Designing a nanobody against the ribonuclease P protein component of Alteromonadaceae

Target sequence: MKTFPFKRESRLLTPADFQSVFDARPKKFSCRYYTILAAKNSLAGARIGFTISKKKAKFATERNKVKRVVREYFRLNQHSLNNVDLVFIGKQGIANATNEQLRHELNYTWKKIQRQFKN

Starting nanobody, numbered sequentially along the chain: AVQLQASGGGFVQPGGSLRLSCAASGFITDNLIMGWFRQAPGKEREFVSAIFWGDGDTYYADSVKGRFTISRDNSKNTVYLQMNSLRAEDTATYYCARNPLGDDDTYNKLSEYVVWGQGTQVTVSS

Backbone model:
């Protein structure tokens, strides 16, 4: 069984990183809890970055819980994506999503991304 | 690449009004923050106003609150700064900028804005 740790090079961290995704004319994948922007990159694998404003989740514990769930999902499922950069954007109501609700939506979102960016 | 174009500056007497605009191209999200900053000669660039694109929430520096109004037009991808009751101390080059992170802790932090427009000069003089 292959394992795919969540390495530093798999992260989008800075405002410039996010702007580079926006400049690449990303595709948008939305549900009631979040939007994921996806754009092709020139790297060997996928990367992910997160933005969840206090307007969408007031408490840091809420924001950190969401980030942890989505990072773990990405870590386990990143091998099913080609060379794409992802920006996870929290929407109103995300603080009330359970871990299972987030995983359920991510299952659908991953399939849509795979179809959009398949070789 | 994203390009920002600020316009609407000029000369005005104290008490007068001007309306600045900032046209943008590029990707827009609900979390995008658009901001106005200004810089007088010999001074550091300072925060003036910001707007969240998605919900339209606005923020103002204390020095302009009640006199300036920021707004946006989604159909034109344009941000406006209506400046009323202008004072000599409002004289500066005004810059629009974009902050793509959408973190409401960073709306007034210069370092979080990554795309900048060309400035437009506002001069308030008798």
């Amino acid at each position: 069984m292959k394992t795919f740790p969540f390495k530093r090079e798999s992260r989008l961290l800075t405002p410039a990183d996010f702007q580079s995704v926006f400049d690449a004319r990303p595709k948008k994948f939305s549900c009631r809890y979040y939007t994921i922007l996806a754009a092709k990159n020139s790297l060997a694998g996928a990367r992910i970055g997160f933005t969840i404003s206090k307007k969408k989740a007031k408490f840091a514990t809420e924001r950190n819980k969401v980030k942890r769930v989505v990072r773990e999902y990405f870590r386990l499922n990143q091998h099913s994506l080609n060379n794409v950069d992802l920006v996870f954007i929290g929407k109103q109501g995300i603080a009330n999503a359970t871990n299972e609700q987030l995983r359920h939506e991510l299952n659908y979102t991953w399939k849509k991304i795979q179809r959009q960016f398949k070789n | 690449a994203v390009q920002l174009q600020a316009s609407g500056g000029g000369f005005v007497q104290p008490g007068g009004s001007l309306r600045l605009s900032c046209a943008a191209s590029g990707f827009i999200t609900d979390n995008l923050i658009m901001g106005w900053f200004r810089q007088a000669p010999g001074k550091e660039r300072e925060f003036v106003s910001a707007i969240f694109w998605g919900d339209g929430d606005t923020y103002y520096a204390d020095s302009v609150k009640g006199r300036f109004t920021i707004s946006r037009d989604n159909s034109k991808n344009t941000v406006y700064l209506q400046m009323n009751s202008l004072r000599a101390e409002d004289t500066a080059t005004y810059y629009c900028a974009r902050n793509p992170l959408g973190d409401d802790d960073t709306y007034n932090k210069l370092s979080e804005y990554v795309v900048w427009g060309q400035g437009t000069q506002v001069t308030v003089s008798s």

All structures and binding outcomes here were computed predictions, with no experiment behind them.

1. Following T29V and E112A, the binder was predicted to bind more strongly. In CDR1, Thr29 had rested against target Phe22 and Ile89; Val29 kept Phe22 and met Leu37 instead, a hydrophobic setting that plausibly suited a methyl group better than a hydroxyl. Binder residue 112 only grazed target Pro15, before and after. Elsewhere, binder Pro100 gained contact with target Phe18, and binder Asp104 a hydrogen bond to the backbone of target Lys54. Neither edit was tested alone, and this mutant became the template, the best design so far on which further edits were made.

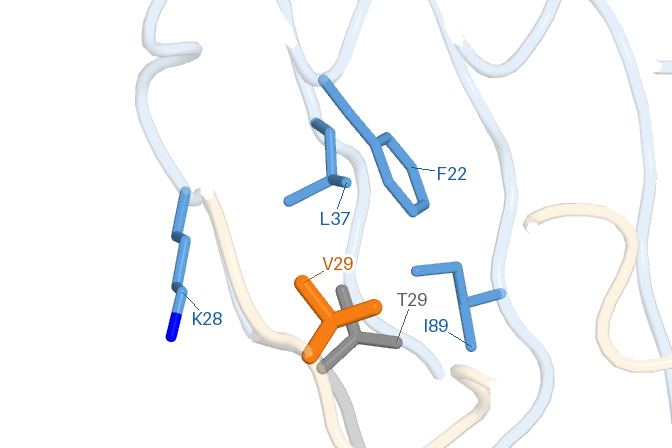
T29V beside target Phe22, Leu37 and Ile89, with the old side chain gray, the new one orange and target residues blue. The close-ups each come from a single predicted structure, whose polar contacts are dashed; the text follows the consensus of the predictions, so the two can differ.

2. When P100Q was introduced, the predicted verdict was severe impairment. Pro100, in CDR3, had nestled against target Pro15, Phe18, Gln19 and Phe22, whereas the mutant could not be placed reliably on the target. A flexible, polar glutamine probably sacrificed both the nonpolar fit to this helical patch and the ring's restraint on the loop. The template was kept.

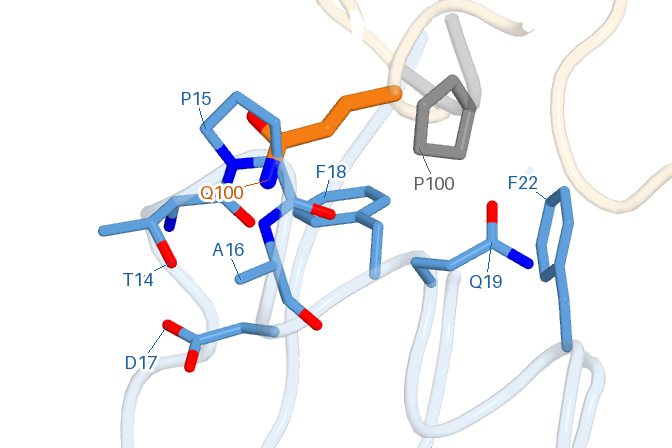
P100Q laid onto the template's pose, near target Pro15, Phe18, Gln19 and Phe22.

3. For F27I with D55M, the direction of predicted binding was sharply downward. Binder Phe27 had lain against target Phe22, Pro26, Lys28 and Leu37, while Asp55, in CDR2, had only brushed target Lys55. The mutant had no dependable binding orientation. Losing the broad aromatic ring in CDR1 was a plausible cause, but the edits could not be separated, and both were dropped.

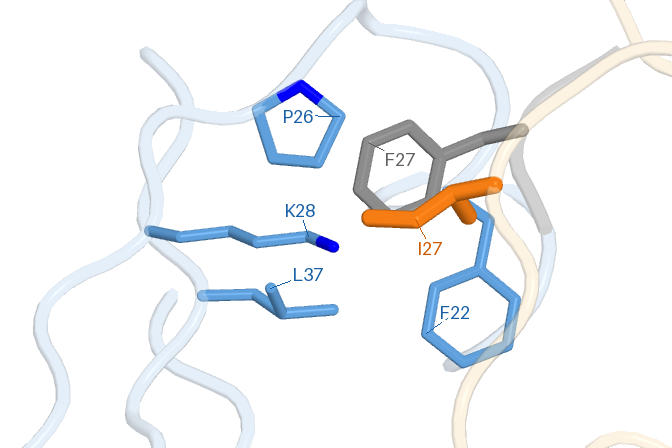
F27I beside target Phe22, Pro26, Lys28 and Leu37.

4. The V29L and D104W edits seemed to hurt predicted binding badly. Binder Val29 had touched target Phe22 and Leu37, and Asp104, in CDR3, had sat against target Ser53 and Lys54, hydrogen bonding to the latter's backbone. Both replacements added bulk, and tryptophan removed the carboxylate, but no trustworthy complex emerged to show what mattered. The template stood.

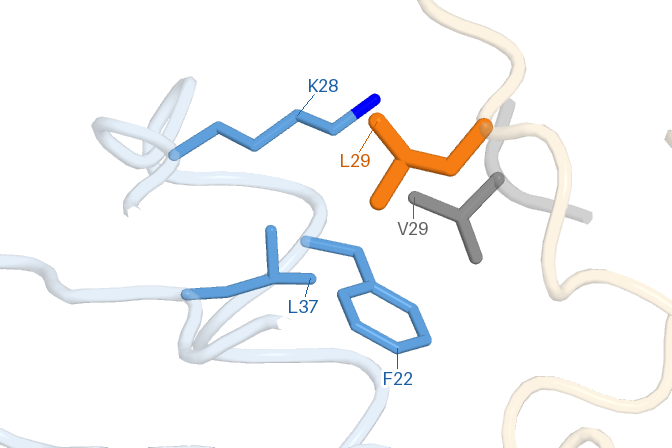
V29L beside target Phe22, Lys28 and Leu37.

5. V114A rendered the binder more potent in predicted binding. This CDR3 position contacted target Pro15 and Gln19 with either side chain. Meanwhile, binder Val29 reached target Ile89, and binder Asn31 gained a hydrogen bond to target Thr51. The smaller alanine may have let the binder settle more snugly, illustrating how an edit can act beyond its own neighbours. It joined the template.

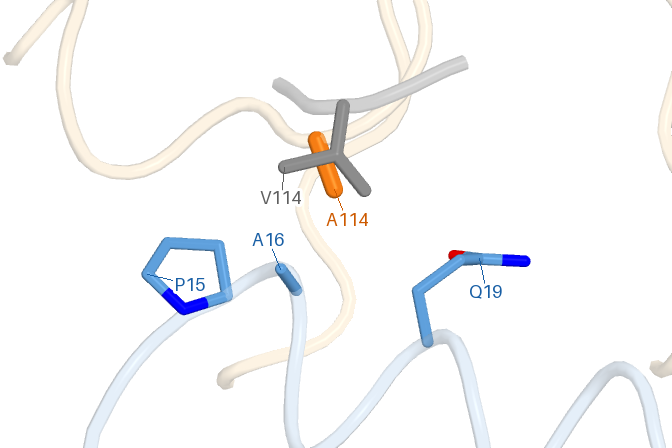
V114A beside target Pro15, Ala16 and Gln19.

6. Following N31W and D104H, the binder was expected to bind more weakly. In CDR1, Trp31 traded the hydrogen bond to target Thr51 for packing against Phe22, Leu37 and Ile89. Binder His104 leaned on target Lys55 but lacked aspartate's salt bridge to it, its contacts with Ser53 and Lys54, and its backbone hydrogen bond. Although binder Asp105 gained contact with target Lys54, binder Phe27, Val29 and Phe52 lost target Leu37, Ile89 and Lys55, respectively. The gains apparently did not cover these losses, and the mutant was set aside.

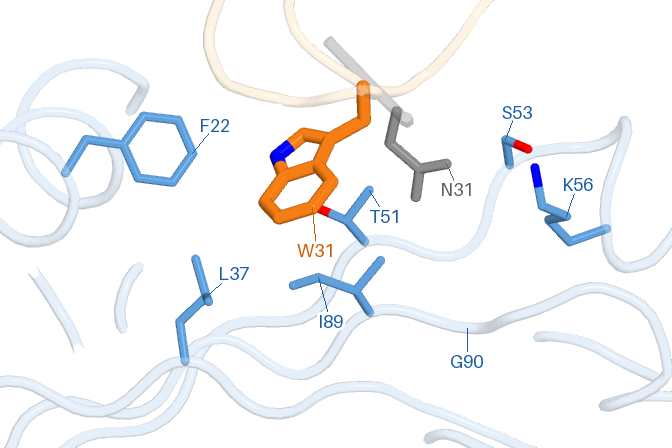
N31W beside target Phe22, Leu37, Thr51 and Ile89.

7. When N31V and D103L were introduced, the predicted verdict was a large improvement. Binder Val31 exchanged the hydrogen bond to target Thr51 for packing against Thr51 and Ile89, both in strands. In CDR3, Leu103 pressed against the same threonine, which Asp103 had scarcely reached. Threonine carries a methyl as well as a hydroxyl, so nonpolar neighbours may have served it better than polar ones. Both edits entered the template, their separate shares unknown.

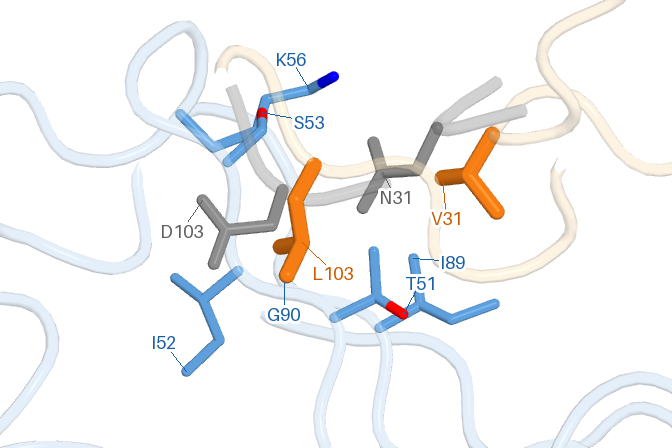
N31V and D103L near target Thr51, Ile52, Ser53 and Ile89.

8. For D55E, predicted binding moved in neither direction appreciably. Binder Asp55 had formed a salt bridge with target Lys55, and the longer Glu55 paired with Lys56 instead. One charge pair seemed as useful as the other, and the template kept aspartate.

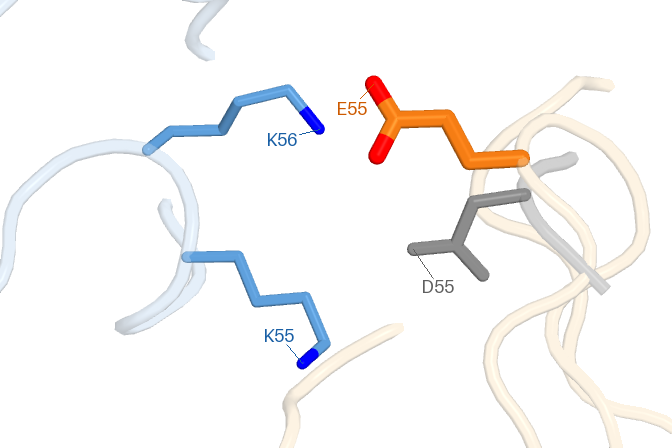
D55E beside target Lys55 and Lys56.

9. The D57E and R98Q edits seemed to help predicted binding. In CDR2, Glu57 preserved aspartate's salt bridge to target Lys55, though not its packing. In CDR3, Arg98 had skimmed target Gln19 and Phe22, whereas the amide of Gln98 hydrogen bonded to Gln19. The backbone of binder Val2 also gained a hydrogen bond to target Asp23, and target Phe22 now met binder Val31 and Leu32 in place of Phe27. The benefit may have come from this wider adjustment, and both edits were carried forward.

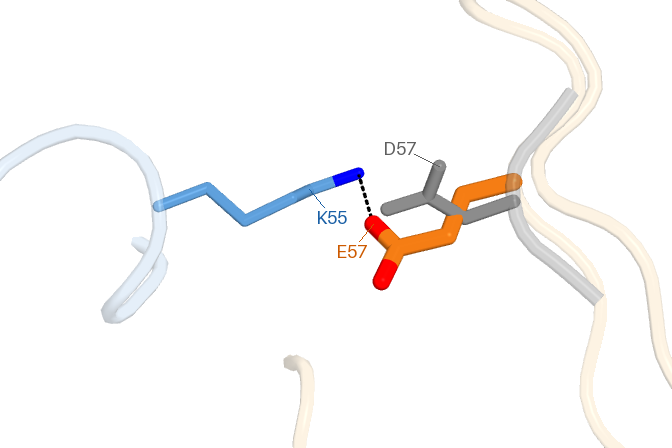
D57E beside target Lys55.

10. F52H with A112G rendered the binder far less potent in predicted binding. Phe52, in CDR2, had lain against target Lys55, whose long hydrocarbon stem can suit an aromatic ring; His52 hardly reached it. Binder residue 112 stayed marginal to target Pro15, but binder Asp104 lost its hold on target Ser53 and Lys54, including the backbone hydrogen bond. Poorer lysine contact or a CDR3 loosened by glycine could have been responsible. Neither edit was kept.

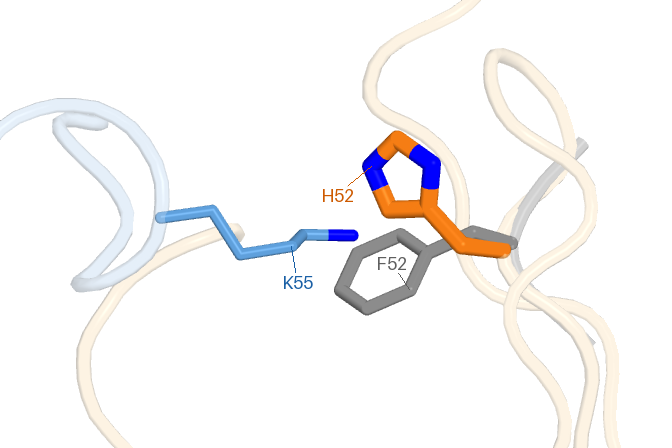
F52H beside target Lys55.

11. Following P100L, the binder was predicted to bind far more weakly. Proline's fit against target Pro15, Phe18, Gln19 and Phe22 gave way to an uncertain placement of the whole binder. Since nonpolar leucine failed as polar glutamine had, proline's compact shape or backbone constraint probably mattered beyond hydrophobicity. The template was unchanged.

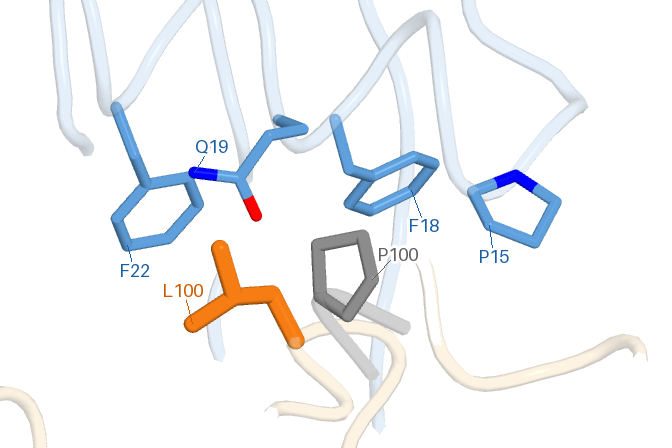
P100L beside target Pro15, Phe18, Gln19 and Phe22.

12. When F27D and P100I were introduced, the computed verdict was severe impairment. Binder Phe27 had by now rested on target Arg25 and Pro26, and Pro100 on the helical patch; the mutant yielded no credible complex and was discarded. Given the earlier proline edits, P100I might have sufficed, leaving the cost of F27D unknown.

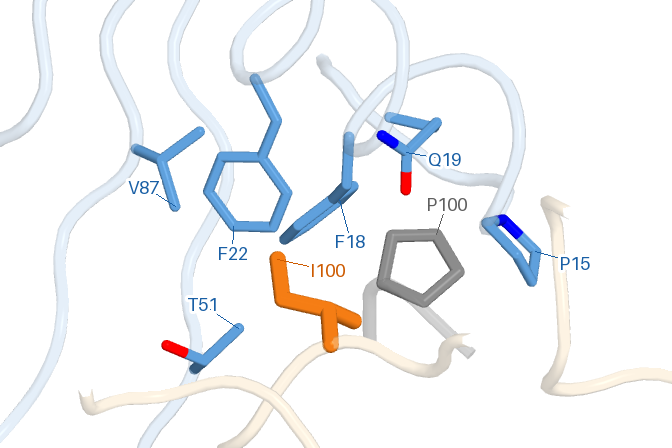
P100I near target Pro15, Phe18, Gln19 and Phe22.

13. For V31I with F52Q, the direction of predicted binding was essentially flat. Binder Ile31 matched valine's contacts with target Phe22, Thr51 and Ile89, while Gln52 replaced packing against target Lys55 with a hydrogen bond. Binder Phe27 regained target Phe22, and binder Asp105 formed a salt bridge with target Lys54. Binder Asp104 lost its packing against target Ser53 and Lys54 but retained its hydrogen bond. These exchanges appeared to balance, and the template stayed.

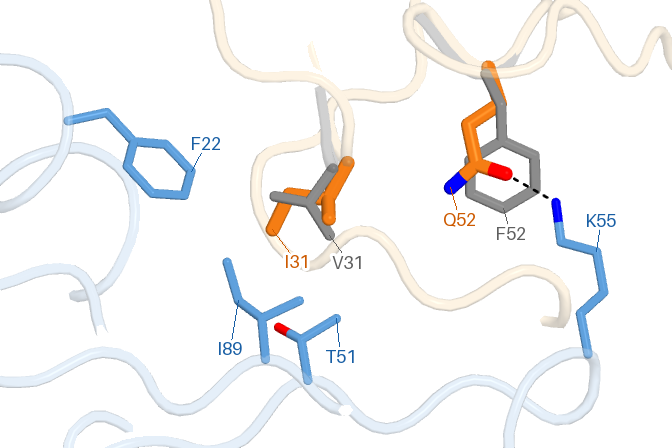
V31I and F52Q near target Phe22, Thr51, Lys55 and Ile89.

14. The L101F edit seemed to hurt predicted binding. In CDR3, Leu101 had touched target Pro15 and Phe18 and made a backbone hydrogen bond to Thr51. Phe101 kept all of this and also reached target Leu13 and Thr14, so the contacts did not explain the decline. Touching more of the target was no guarantee of improvement, and leucine was retained.

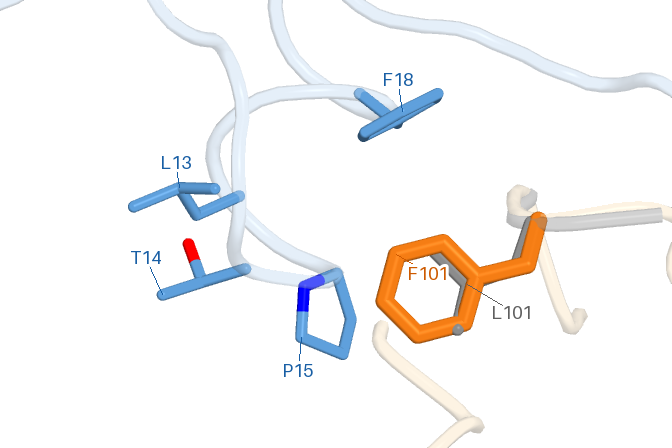
L101F beside target Leu13, Thr14, Pro15 and Phe18.

15. E57A rendered the binder neither clearly more nor less potent in predicted binding. Binder Glu57 had formed a salt bridge with target Lys55, which Ala57 merely grazed. That bridge appeared dispensable, perhaps because binder Asp55 already paired with the same lysine. The template kept glutamate.

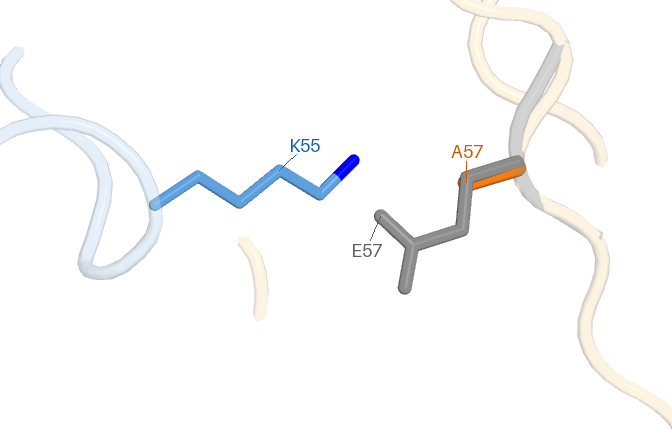
E57A beside target Lys55.

16. Following V31Y and V115H, the binder was expected to bind far more weakly. Binder Tyr31 still met target Phe22, Thr51 and Ile89, and His115, in CDR3, met target Gln19 as valine had. The unchanged partners offered no explanation. Crowding at position 31 would fit the earlier tryptophan result, but both aromatics had come with a second edit. This mutant was not adopted.

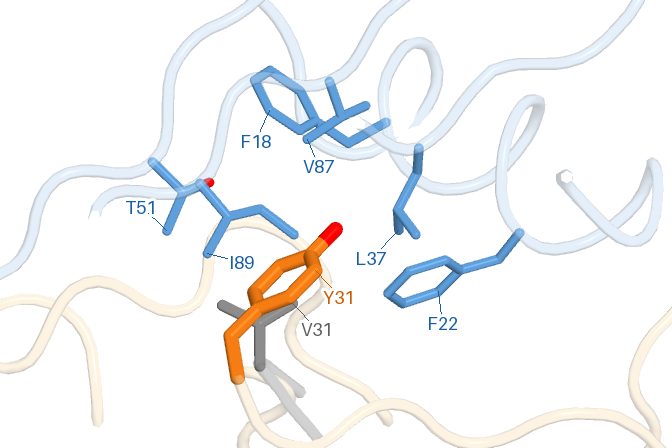
V31Y near target Phe22, Leu37, Thr51 and Ile89.

The best design overall was mutant 9, carrying T29V, N31V, D57E, R98Q, D103L, E112A and V114A. Its interface was modelled with confidence, and its predicted binding was far better than that of the starting nanobody.

Final sequence: AVQLQASGGGFVQPGGSLRLSCAASGFIVDVLIMGWFRQAPGKEREFVSAIFWGDGETYYADSVKGRFTISRDNSKNTVYLQMNSLRAEDTATYYCAQNPLGLDDTYNKLSAYAVWGQGTQVTVSS

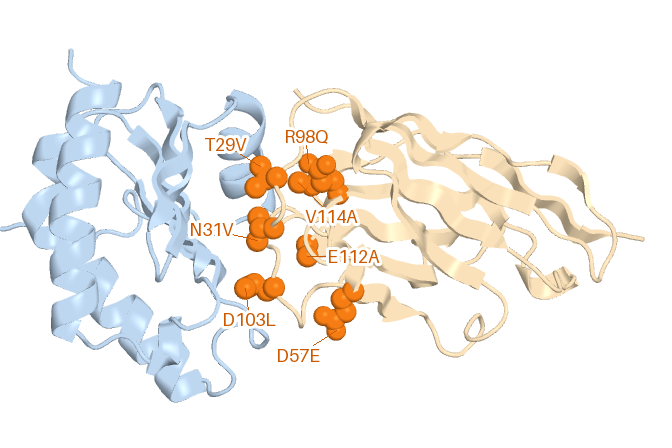
The whole final complex, with the target pale blue, the binder pale orange and side chains that differ from the start as orange spheres.

Against the target's helical patch of Pro15, Phe18, Gln19 and Phe22, the predictions favored proline at binder position 100, leucine over phenylalanine at 101 and alanine over valine at 114, with Gln98 supplying a hydrogen bond. Across target Phe22, Leu37, Thr51 and Ile89, they favored modest aliphatic side chains: valine at binder position 29, valine or isoleucine at 31 and leucine at 103, although that evidence came from paired edits.

At the target's lysine-rich loop, the favored designs kept binder Asp104 hydrogen bonded to the backbone and engaged target Lys55 through phenylalanine at 52, with glutamine apparently tolerated. Either acid served at binder position 55, and the charge at 57 was optional. Above all, the predictions argued against replacing binder Pro100. More tentatively, they argued against removing Phe27, placing large aromatics at 31, exchanging Asp104 for a ring, or combining histidine at 52 with glycine at 112.